The starting design was a 64-residue minibinder that rested its second and third helices against a DRTGG domain-containing protein from Rhodococcus. All structures here are models, and whether a change helped or hurt binding was computed, never checked by experiment.

Target sequence: MTISAEVNCVETASRTRRVLFVGRPGAGTELTRWVALRQWASDRGIESITECEGDVVCAIATEDVLDGLCSPSDAMAMQLARARGVPCVGVRDAHVLQDAI

Starting binder sequence: SELERLIKIGEELLEILEQILQTEEEQEEVETMKNQFSFLAREGDIELMIKFIKYMIEIIKENQ

This is the structural model for those sequences.
């Protein structure tokens, strides 16, 4: 039983879907939508990450990141996501992806 | 700790918001904000907690 539980934990972690969050949300609507997306992921066992590692199913980026107004680390995360074929959407459009994943 | 101080500040601001935002729609928004701040506190996300606190302060200023 303990071995089985540990194996299931490893399998769950290996198969844990991840959502990459890129950027720093602006105040107001972008912030509240960002937090709602973080809650949505948490409620479904989807890990929220800031570096593109593991099984990343999508990337959610702030408006500034989509406009290219971002830190070097944000740009690197986006480049890696793009190289891995990870779909990327803005915070405002992420609701559409919630239905697909 | 910084986390405990931010929690206290956020809870005080949420009480103020609950008192000044009185329509049914506004009360629903306050409840949503309570849930979101509580989530950030459980995550220990100091940076977003500070940003959320600043957001609540702006709402209070706009409604006084």
């Amino acid at each position: 039983m303990t071995i089985s539980a540990e194996v299931n934990c490893v399998e769950t972690a290996s198969r844990t879907r991840r959502v990459l969050f890129v950027g720093r949300p602006g105040a107001g609507t972008e912030l509240t939508r960002w937090v709602a997306l973080r809650q949505w992921a948490s409620d479904r066992g989807i890990e929220s990450i800031t570096e593109c590692e593991g099984d990343v199913v999508c990337a959610i980026a702030t408006e500034d990141v989509l406009d290219g107004l971002c830190s070097p680390s944000d740009a690197m995360a986006m480049q890696l996501a793009r190289a891995r074929g990870v779909p990327c959407v803005g915070v405002r459009d992420a609701h559409v992806l919630q239905d697909a994943i | 700790s910084e986390l405990e101080r931010l929690i206290k500040i956020g809870e005080e601001l949420l009480e103020i918001l609950e008192q000044i935002l009185q329509t049914e729609e506004e009360q629903e928004e306050v409840e949503t904000m309570k849930n979101q701040f509580s989530f950030l506190a459980r995550e220990g996300d100091i940076e977003l907690m500070i940003k959320f606190i600043k957001y609540m302060i702006e709402i209070i200023k706009e409604n006084q």

The site consisted of a target loop, including R24, P25, A27 and G28, and a helical stretch from L31 to S42. On the binder's second helix, Q36 hydrogen-bonded to the backbone of target T32 and joined L40 against target V35, while F39 lay across target R38, Q39 and S42. Binder E43 and the nearby loop residue D45 formed salt bridges with target R38.

On the binder's third helix, E47 paired with target R24, L48 touched target P25, and K51 hydrogen-bonded to that proline's backbone. Binder K51 and F52 both met target L31, and Y55 covered target G28 and T32. Each variant was built on, and compared with, the best design so far, called the template.

The first variant carried Y55D, and computed binding went up sharply. The tyrosine had leaned on target G28 and T32, whereas the aspartate hydrogen-bonded to the G28 backbone. Glycine leaves its backbone exposed, which probably suited a short polar partner better than a bulky ring. Elsewhere, binder L48 gained contact with target R24 and L31, D45 switched its salt bridge from target R38 to R24, and F39 lost target S42. This variant became the template.

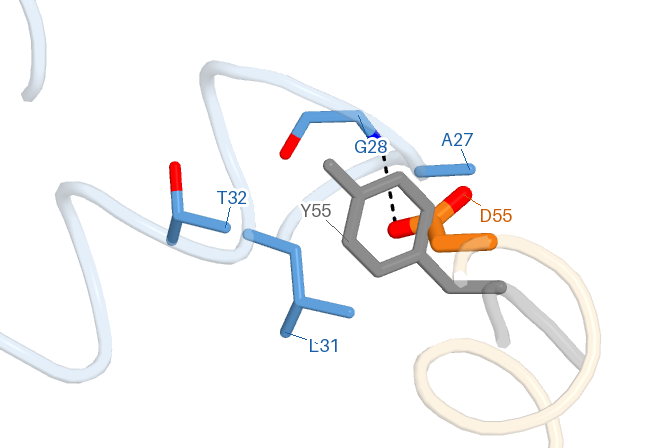
Binder change Y55D near target A27, G28, L31 and T32, with the old side chain in gray, the new one in orange and target residues in blue. Each close-up shows one of several predicted models, with close polar atoms joined by dashes; the text goes by what most predictions agree on, which may be fewer bonds.

With N35K/M56F, predicted affinity fell steeply. Binder N35, on the second helix, had made a backbone-mediated hydrogen bond with target Q39, which the lysine only grazed. Position 56 stayed off the target with either side chain, although binder F52 gained contact with target V35. The lost bond may have mattered, but an indirect effect of the phenylalanine was also possible.

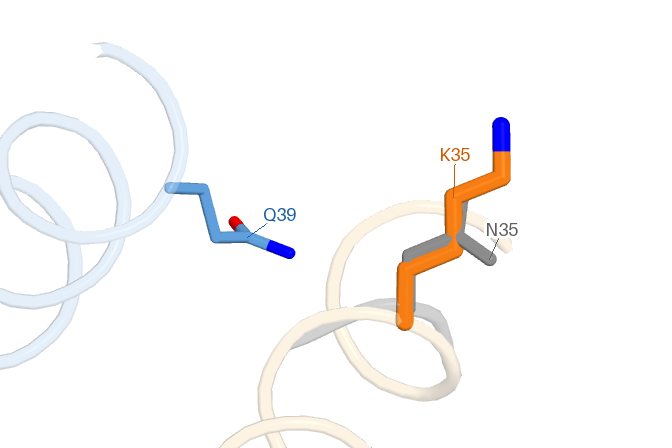
Binder change N35K beside target Q39.

F39N/K51R sent computed binding far down. In the template, binder F39 lay along target R38 and Q39, and K51 bonded to the backbone of target P25. The variant could not be placed reliably, so its contacts were unknown. Asparagine offers much less nonpolar surface than phenylalanine, and arginine is bulkier than lysine; either could have been responsible.

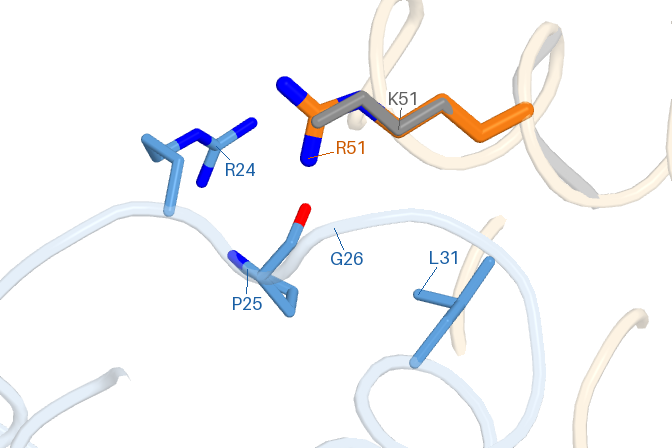
Binder change K51R, laid onto the template's pose, with target R24, P25, G26 and L31.

Next came D45N/F52L, for which predicted affinity dropped a long way. The changes removed the charge that binder D45 had paired with target R24 and shortened the side chain that met target L31. No dependable binding arrangement emerged, and the two effects could not be separated.

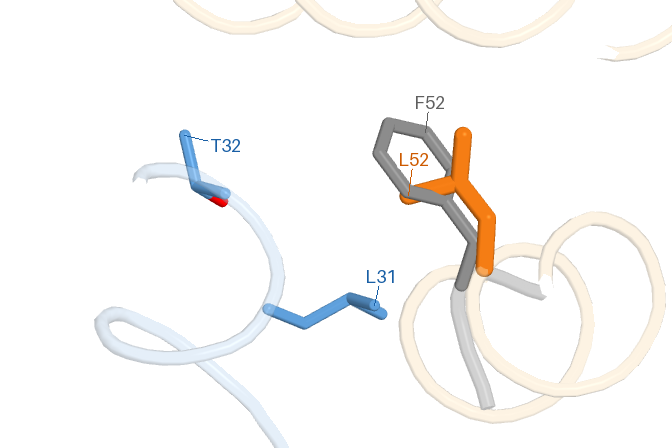
Binder change F52L near target L31 and T32.

F39R was tried alone, and computed binding went down heavily. The model no longer settled on a position for the binder. The phenyl ring had rested on target R38 and Q39, whose side chains offer nonpolar stems beneath their polar tips. Arginine probably covered these less well, and it would also have brought a positive charge close to target R38.

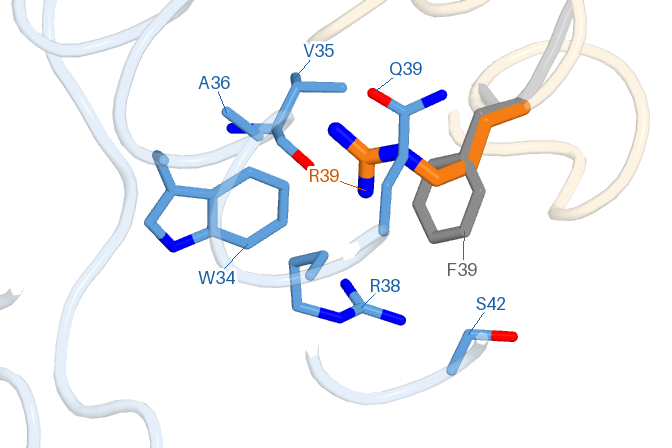
Binder change F39R, laid onto the template's pose, with target W34, V35, A36, R38, Q39 and S42.

For F39H/K51R, the fall in predicted affinity was also large, and the docking was uncertain. Histidine kept a ring at the binder position facing target R38 and Q39, though a smaller and more polar one. Because K51R again altered the contact with target P25, the variant could not show whether histidine alone was tolerated.

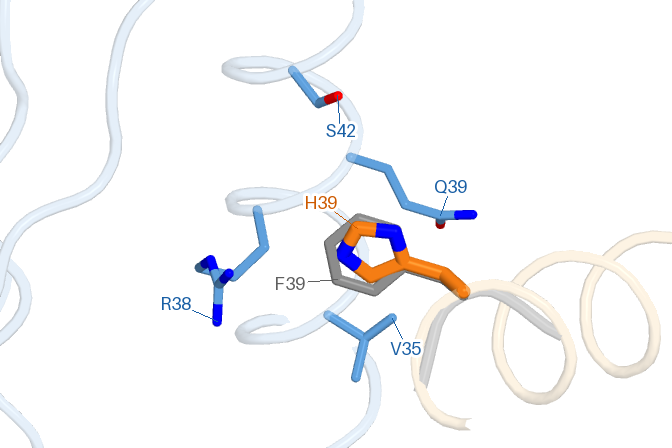
Binder change F39H, laid onto the template's pose, with target V35, R38, Q39 and S42.

Q36L/I57K raised predicted affinity. Binder Q36 had touched target T32 and V35 and bonded to the T32 backbone; leucine gave up that bond and settled against target V35 and A36, small nonpolar residues that suit a hydrocarbon side chain. Position 57 made no lasting contact before or after, so leucine was the likelier contributor, though it was not tested alone.

Around these changes, binder N35 traded its backbone-mediated bond for another hydrogen bond to target Q39, and F39 regained target S42. Binder D45 returned to target R38, and both it and L48 left target R24. Both changes entered the template.

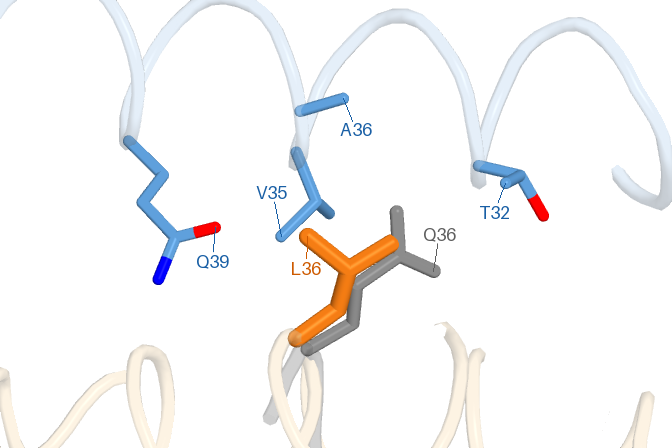
Binder change Q36L among target T32, V35, A36 and Q39.

After E31Q/E47D, computed binding stayed about level. Binder position 31 did not engage the target in either form. At position 47, the shorter aspartate lost the glutamate's salt bridge to target R24. That bridge apparently contributed little, as is common for ion pairs exposed to water. The template was kept.

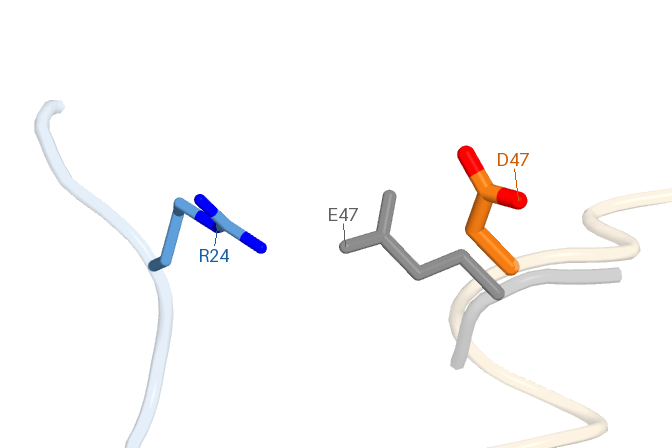
Binder change E47D beside target R24.

The variant K51M/F52M made computed binding go up. Binder K51 had bonded to the backbone of target P25 and touched L31, but it also held a positive charge near target R24. Methionine, similarly long and flexible but neutral, fitted against target R24, P25 and L31. Binder M52 kept the phenylalanine's contact with target L31, and L48 gained contact with target W34. Relief of charge repulsion was a plausible reason, although neither change was isolated. Both were carried forward.

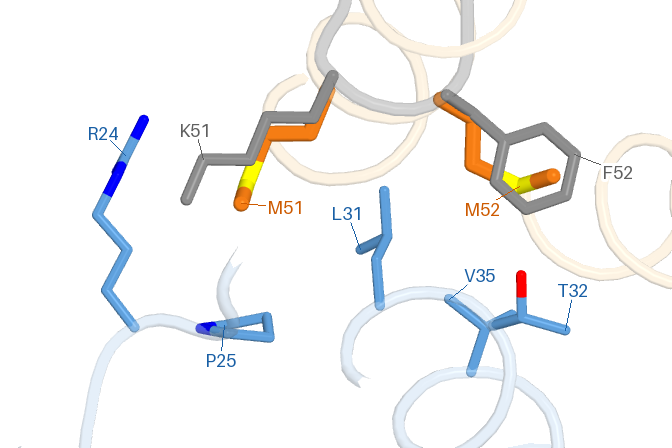
Binder changes K51M and F52M with target R24, P25, L31, T32 and V35.

Predicted affinity fell markedly with L36F/M51A. Binder L36 had been nestled among target T32, V35 and A36, where a phenyl ring may have been too large. Alanine at position 51 would have lacked methionine's reach toward target R24, P25 and L31. With no trustworthy model of the complex, both explanations remained conjecture.

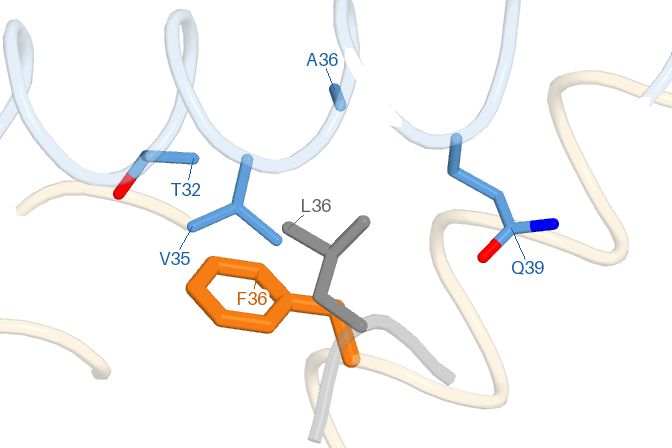
Binder change L36F among target T32, V35, A36 and Q39.

D45F/D55N brought computed binding down substantially. In the template, binder D45 paired with target R38, while D55 touched target A27 and bonded to the G28 backbone. Phenylalanine cannot form a salt bridge, and neutral asparagine generally accepts hydrogen bonds less strongly than aspartate. The binder's placement became unclear, leaving the cost of each change unknown.

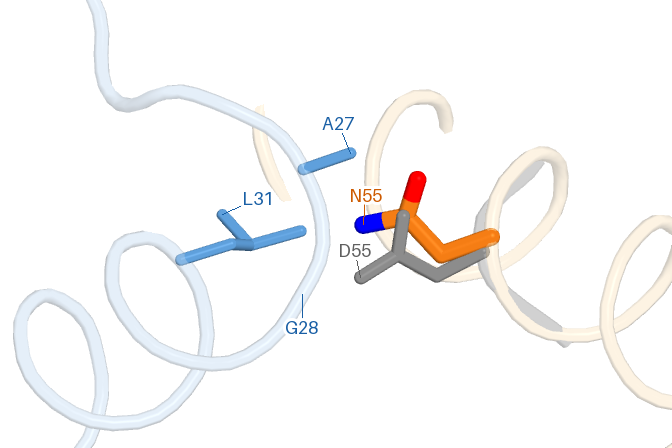
Binder change D55N, laid onto the template's pose, with target A27, G28 and L31.

When E43L/D55E was tried, predicted affinity fell by a wide margin. Binder E43 by now only brushed target R38 and S42, and leucine likewise only brushed R38. Binder E55 preserved the hydrogen bond to target G28 but lost the contact with A27. The extra methylene may have spoiled a close fit against the loop, although the leucine could not be ruled out.

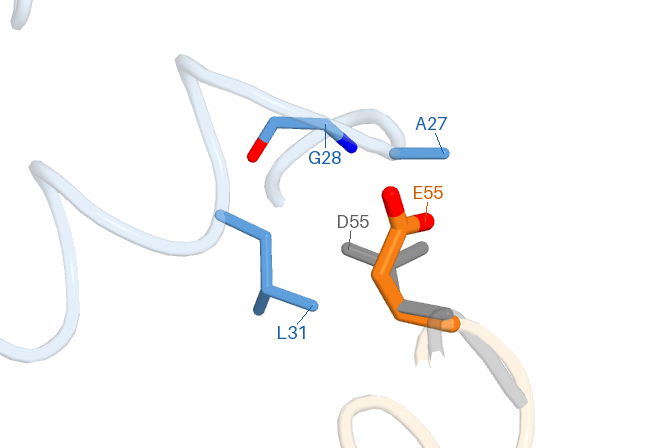
Binder change D55E near target A27, G28 and L31.

F39M/L48I lowered computed binding greatly and left the binding geometry unresolved. Both replacements were nonpolar, but their shapes differed from the originals. Methionine lacked the flat ring that binder F39 laid over target R38, Q39 and S42, and isoleucine branched closer to the backbone than L48, which had reached target W34. Nonpolar character alone seemed insufficient at one or both positions.

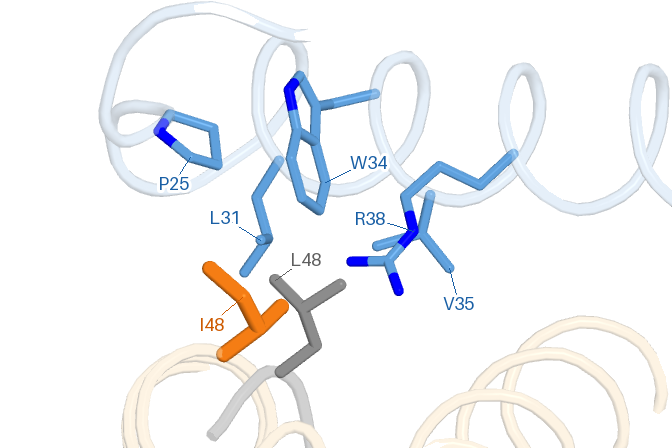
Binder change L48I with target P25, L31, W34, V35 and R38.

L48F on its own left predicted affinity essentially unchanged. The ring kept the leucine's contact with target W34 and extended to target P25 and L31. There was evidently room for a larger nonpolar residue, but the added contacts brought no computed benefit, and leucine stayed in the template.

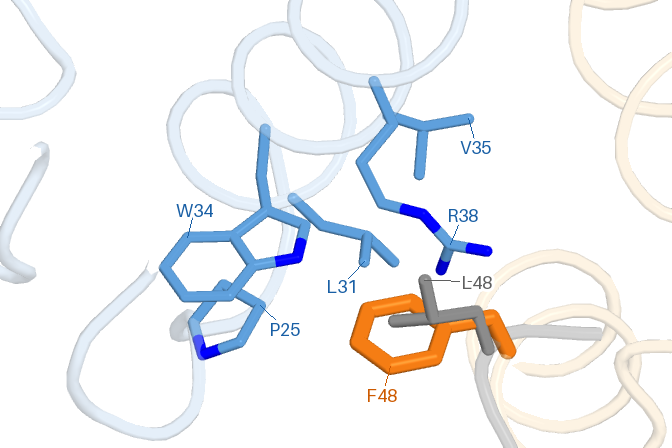
Binder change L48F with target P25, L31, W34, V35 and R38.

With E43I, computed binding held roughly steady. The glutamate had been at the fringe of target R38 and S42, and isoleucine just skimmed R38. Exchanging an acid for a hydrocarbon with so little effect suggested that this second-helix position was peripheral. It also made D55E the likelier source of the loss in E43L/D55E. The change was not kept.

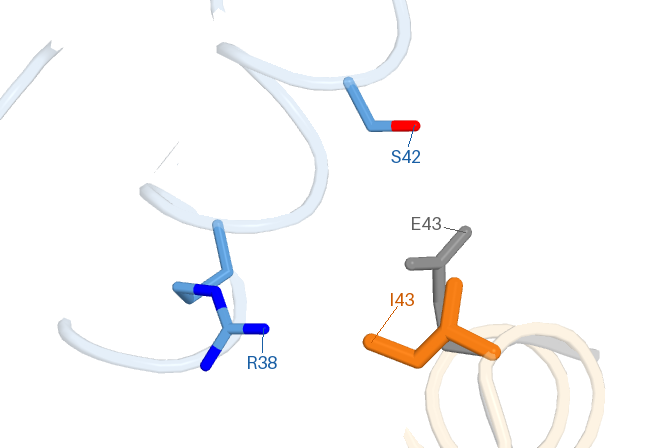
Binder change E43I near target R38 and S42.

E43Y/M51L produced a large fall in predicted affinity. The tyrosine remained marginal, making only glancing contact with target R38. Binder L51 still met target L31 but no longer reached R24 or P25, and binder N35 lost its hydrogen bond to target Q39. Since position 43 had tolerated isoleucine, the shorter reach at position 51 was the more probable cause.

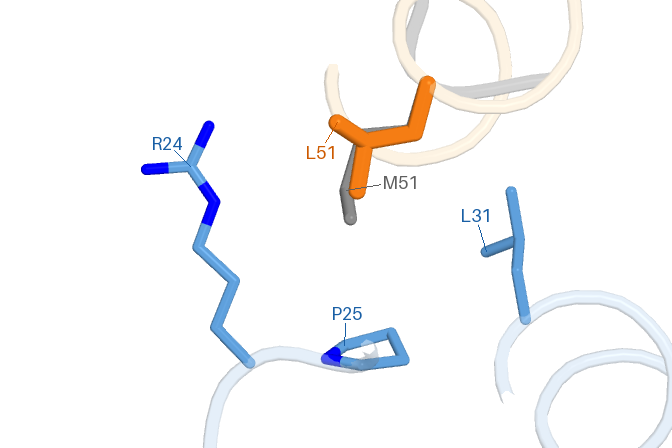
Binder change M51L with target R24, P25 and L31.

The single change L36I drove computed binding sharply down. Isoleucine retained target T32 and V35 but missed A36. Farther away, binder N35 lost its bond to target Q39 and D55 lost target A27, while binder E43 gained a salt bridge to target R38 and M51 touched target G26. These scattered differences suggested that branching next to the backbone had shifted the binder's seating, even though the two side chains are isomers.

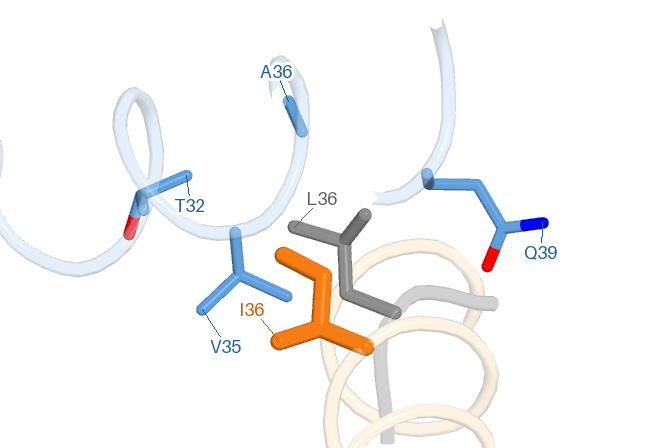
Binder change L36I among target T32, V35, A36 and Q39.

Under F39L/M51F, predicted affinity fell considerably, and no reliable complex was obtained. The variant removed the binder's ring from target R38, Q39 and S42 and put a rigid ring where flexible methionine had fitted against target R24, P25 and L31. Either mismatch in shape could have accounted for the result.

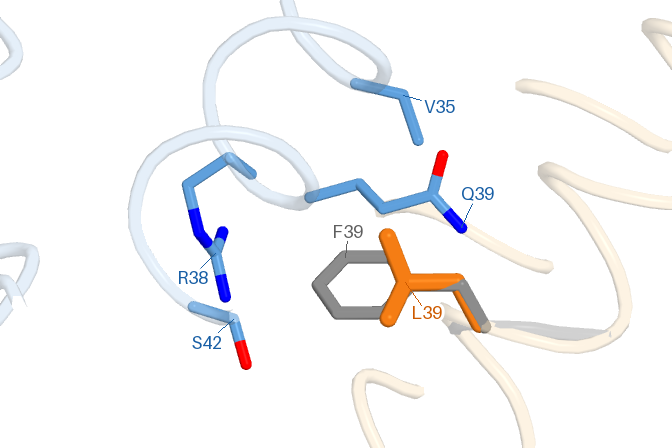
Binder change F39L, laid onto the template's pose, with target V35, R38, Q39 and S42.

M52V/D55W took computed binding a long way down. Valine probably had less reach toward target L31 than methionine, and tryptophan returned a bulky ring to the binder position facing target A27 and G28, removing the carboxylate. The latter would agree with the earlier advantage of aspartate over tyrosine, but the variant's placement was too uncertain to confirm it.

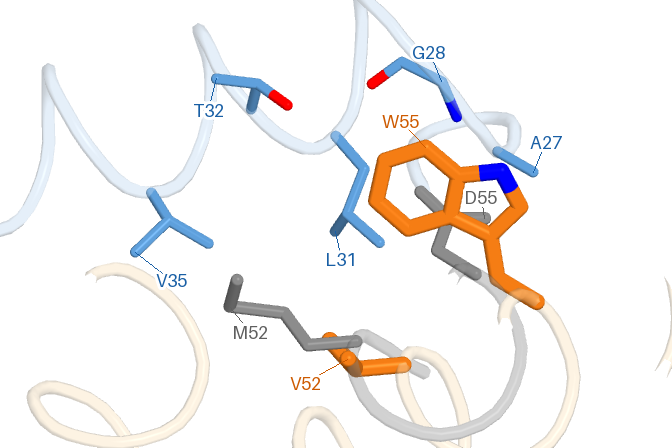
Binder changes D55W and M52V with target A27, G28, L31, T32 and V35.

The best design overall was the template carrying Q36L/K51M/F52M/Y55D/I57K. Its interface was modelled with confidence, and its predicted affinity was far above that of the starting design.

Final binder sequence: SELERLIKIGEELLEILEQILQTEEEQEEVETMKNLFSFLAREGDIELMIMMIKDMKEIIKENQ

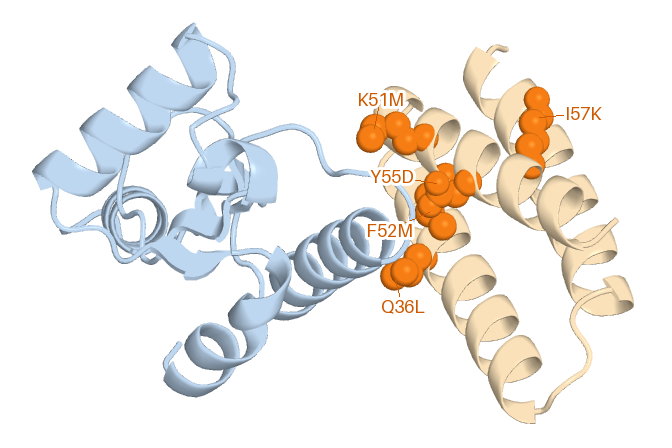
The whole final complex, with the target in pale blue, the binder in pale orange and side chains that differ from the start as orange spheres.

Against the target's loop, the predictions favored a short acid at binder position 55, bonded to the G28 backbone and close to A27, and a long, flexible, uncharged side chain at 51, spanning target R24, P25 and L31. Along the target's helix, they favored leucine at binder position 36 against T32, V35 and A36, and phenylalanine at 39 across R38, Q39 and S42. Nonpolar support came from binder L40 on target V35, M52 on target L31, and leucine or phenylalanine at 48 on target W34. Binder N35 and D45, partners of target Q39 and R38, appeared worth keeping, although neither was changed alone. Binder positions 43 and 47 allowed some latitude.

The clearest things to avoid, judged by single changes in computed binding, were tyrosine at binder position 55, arginine at 39 and isoleucine at 36. Paired changes also argued, less firmly, against other replacements for F39, a longer or neutral residue at 55, and a short, rigid or positively charged one at 51.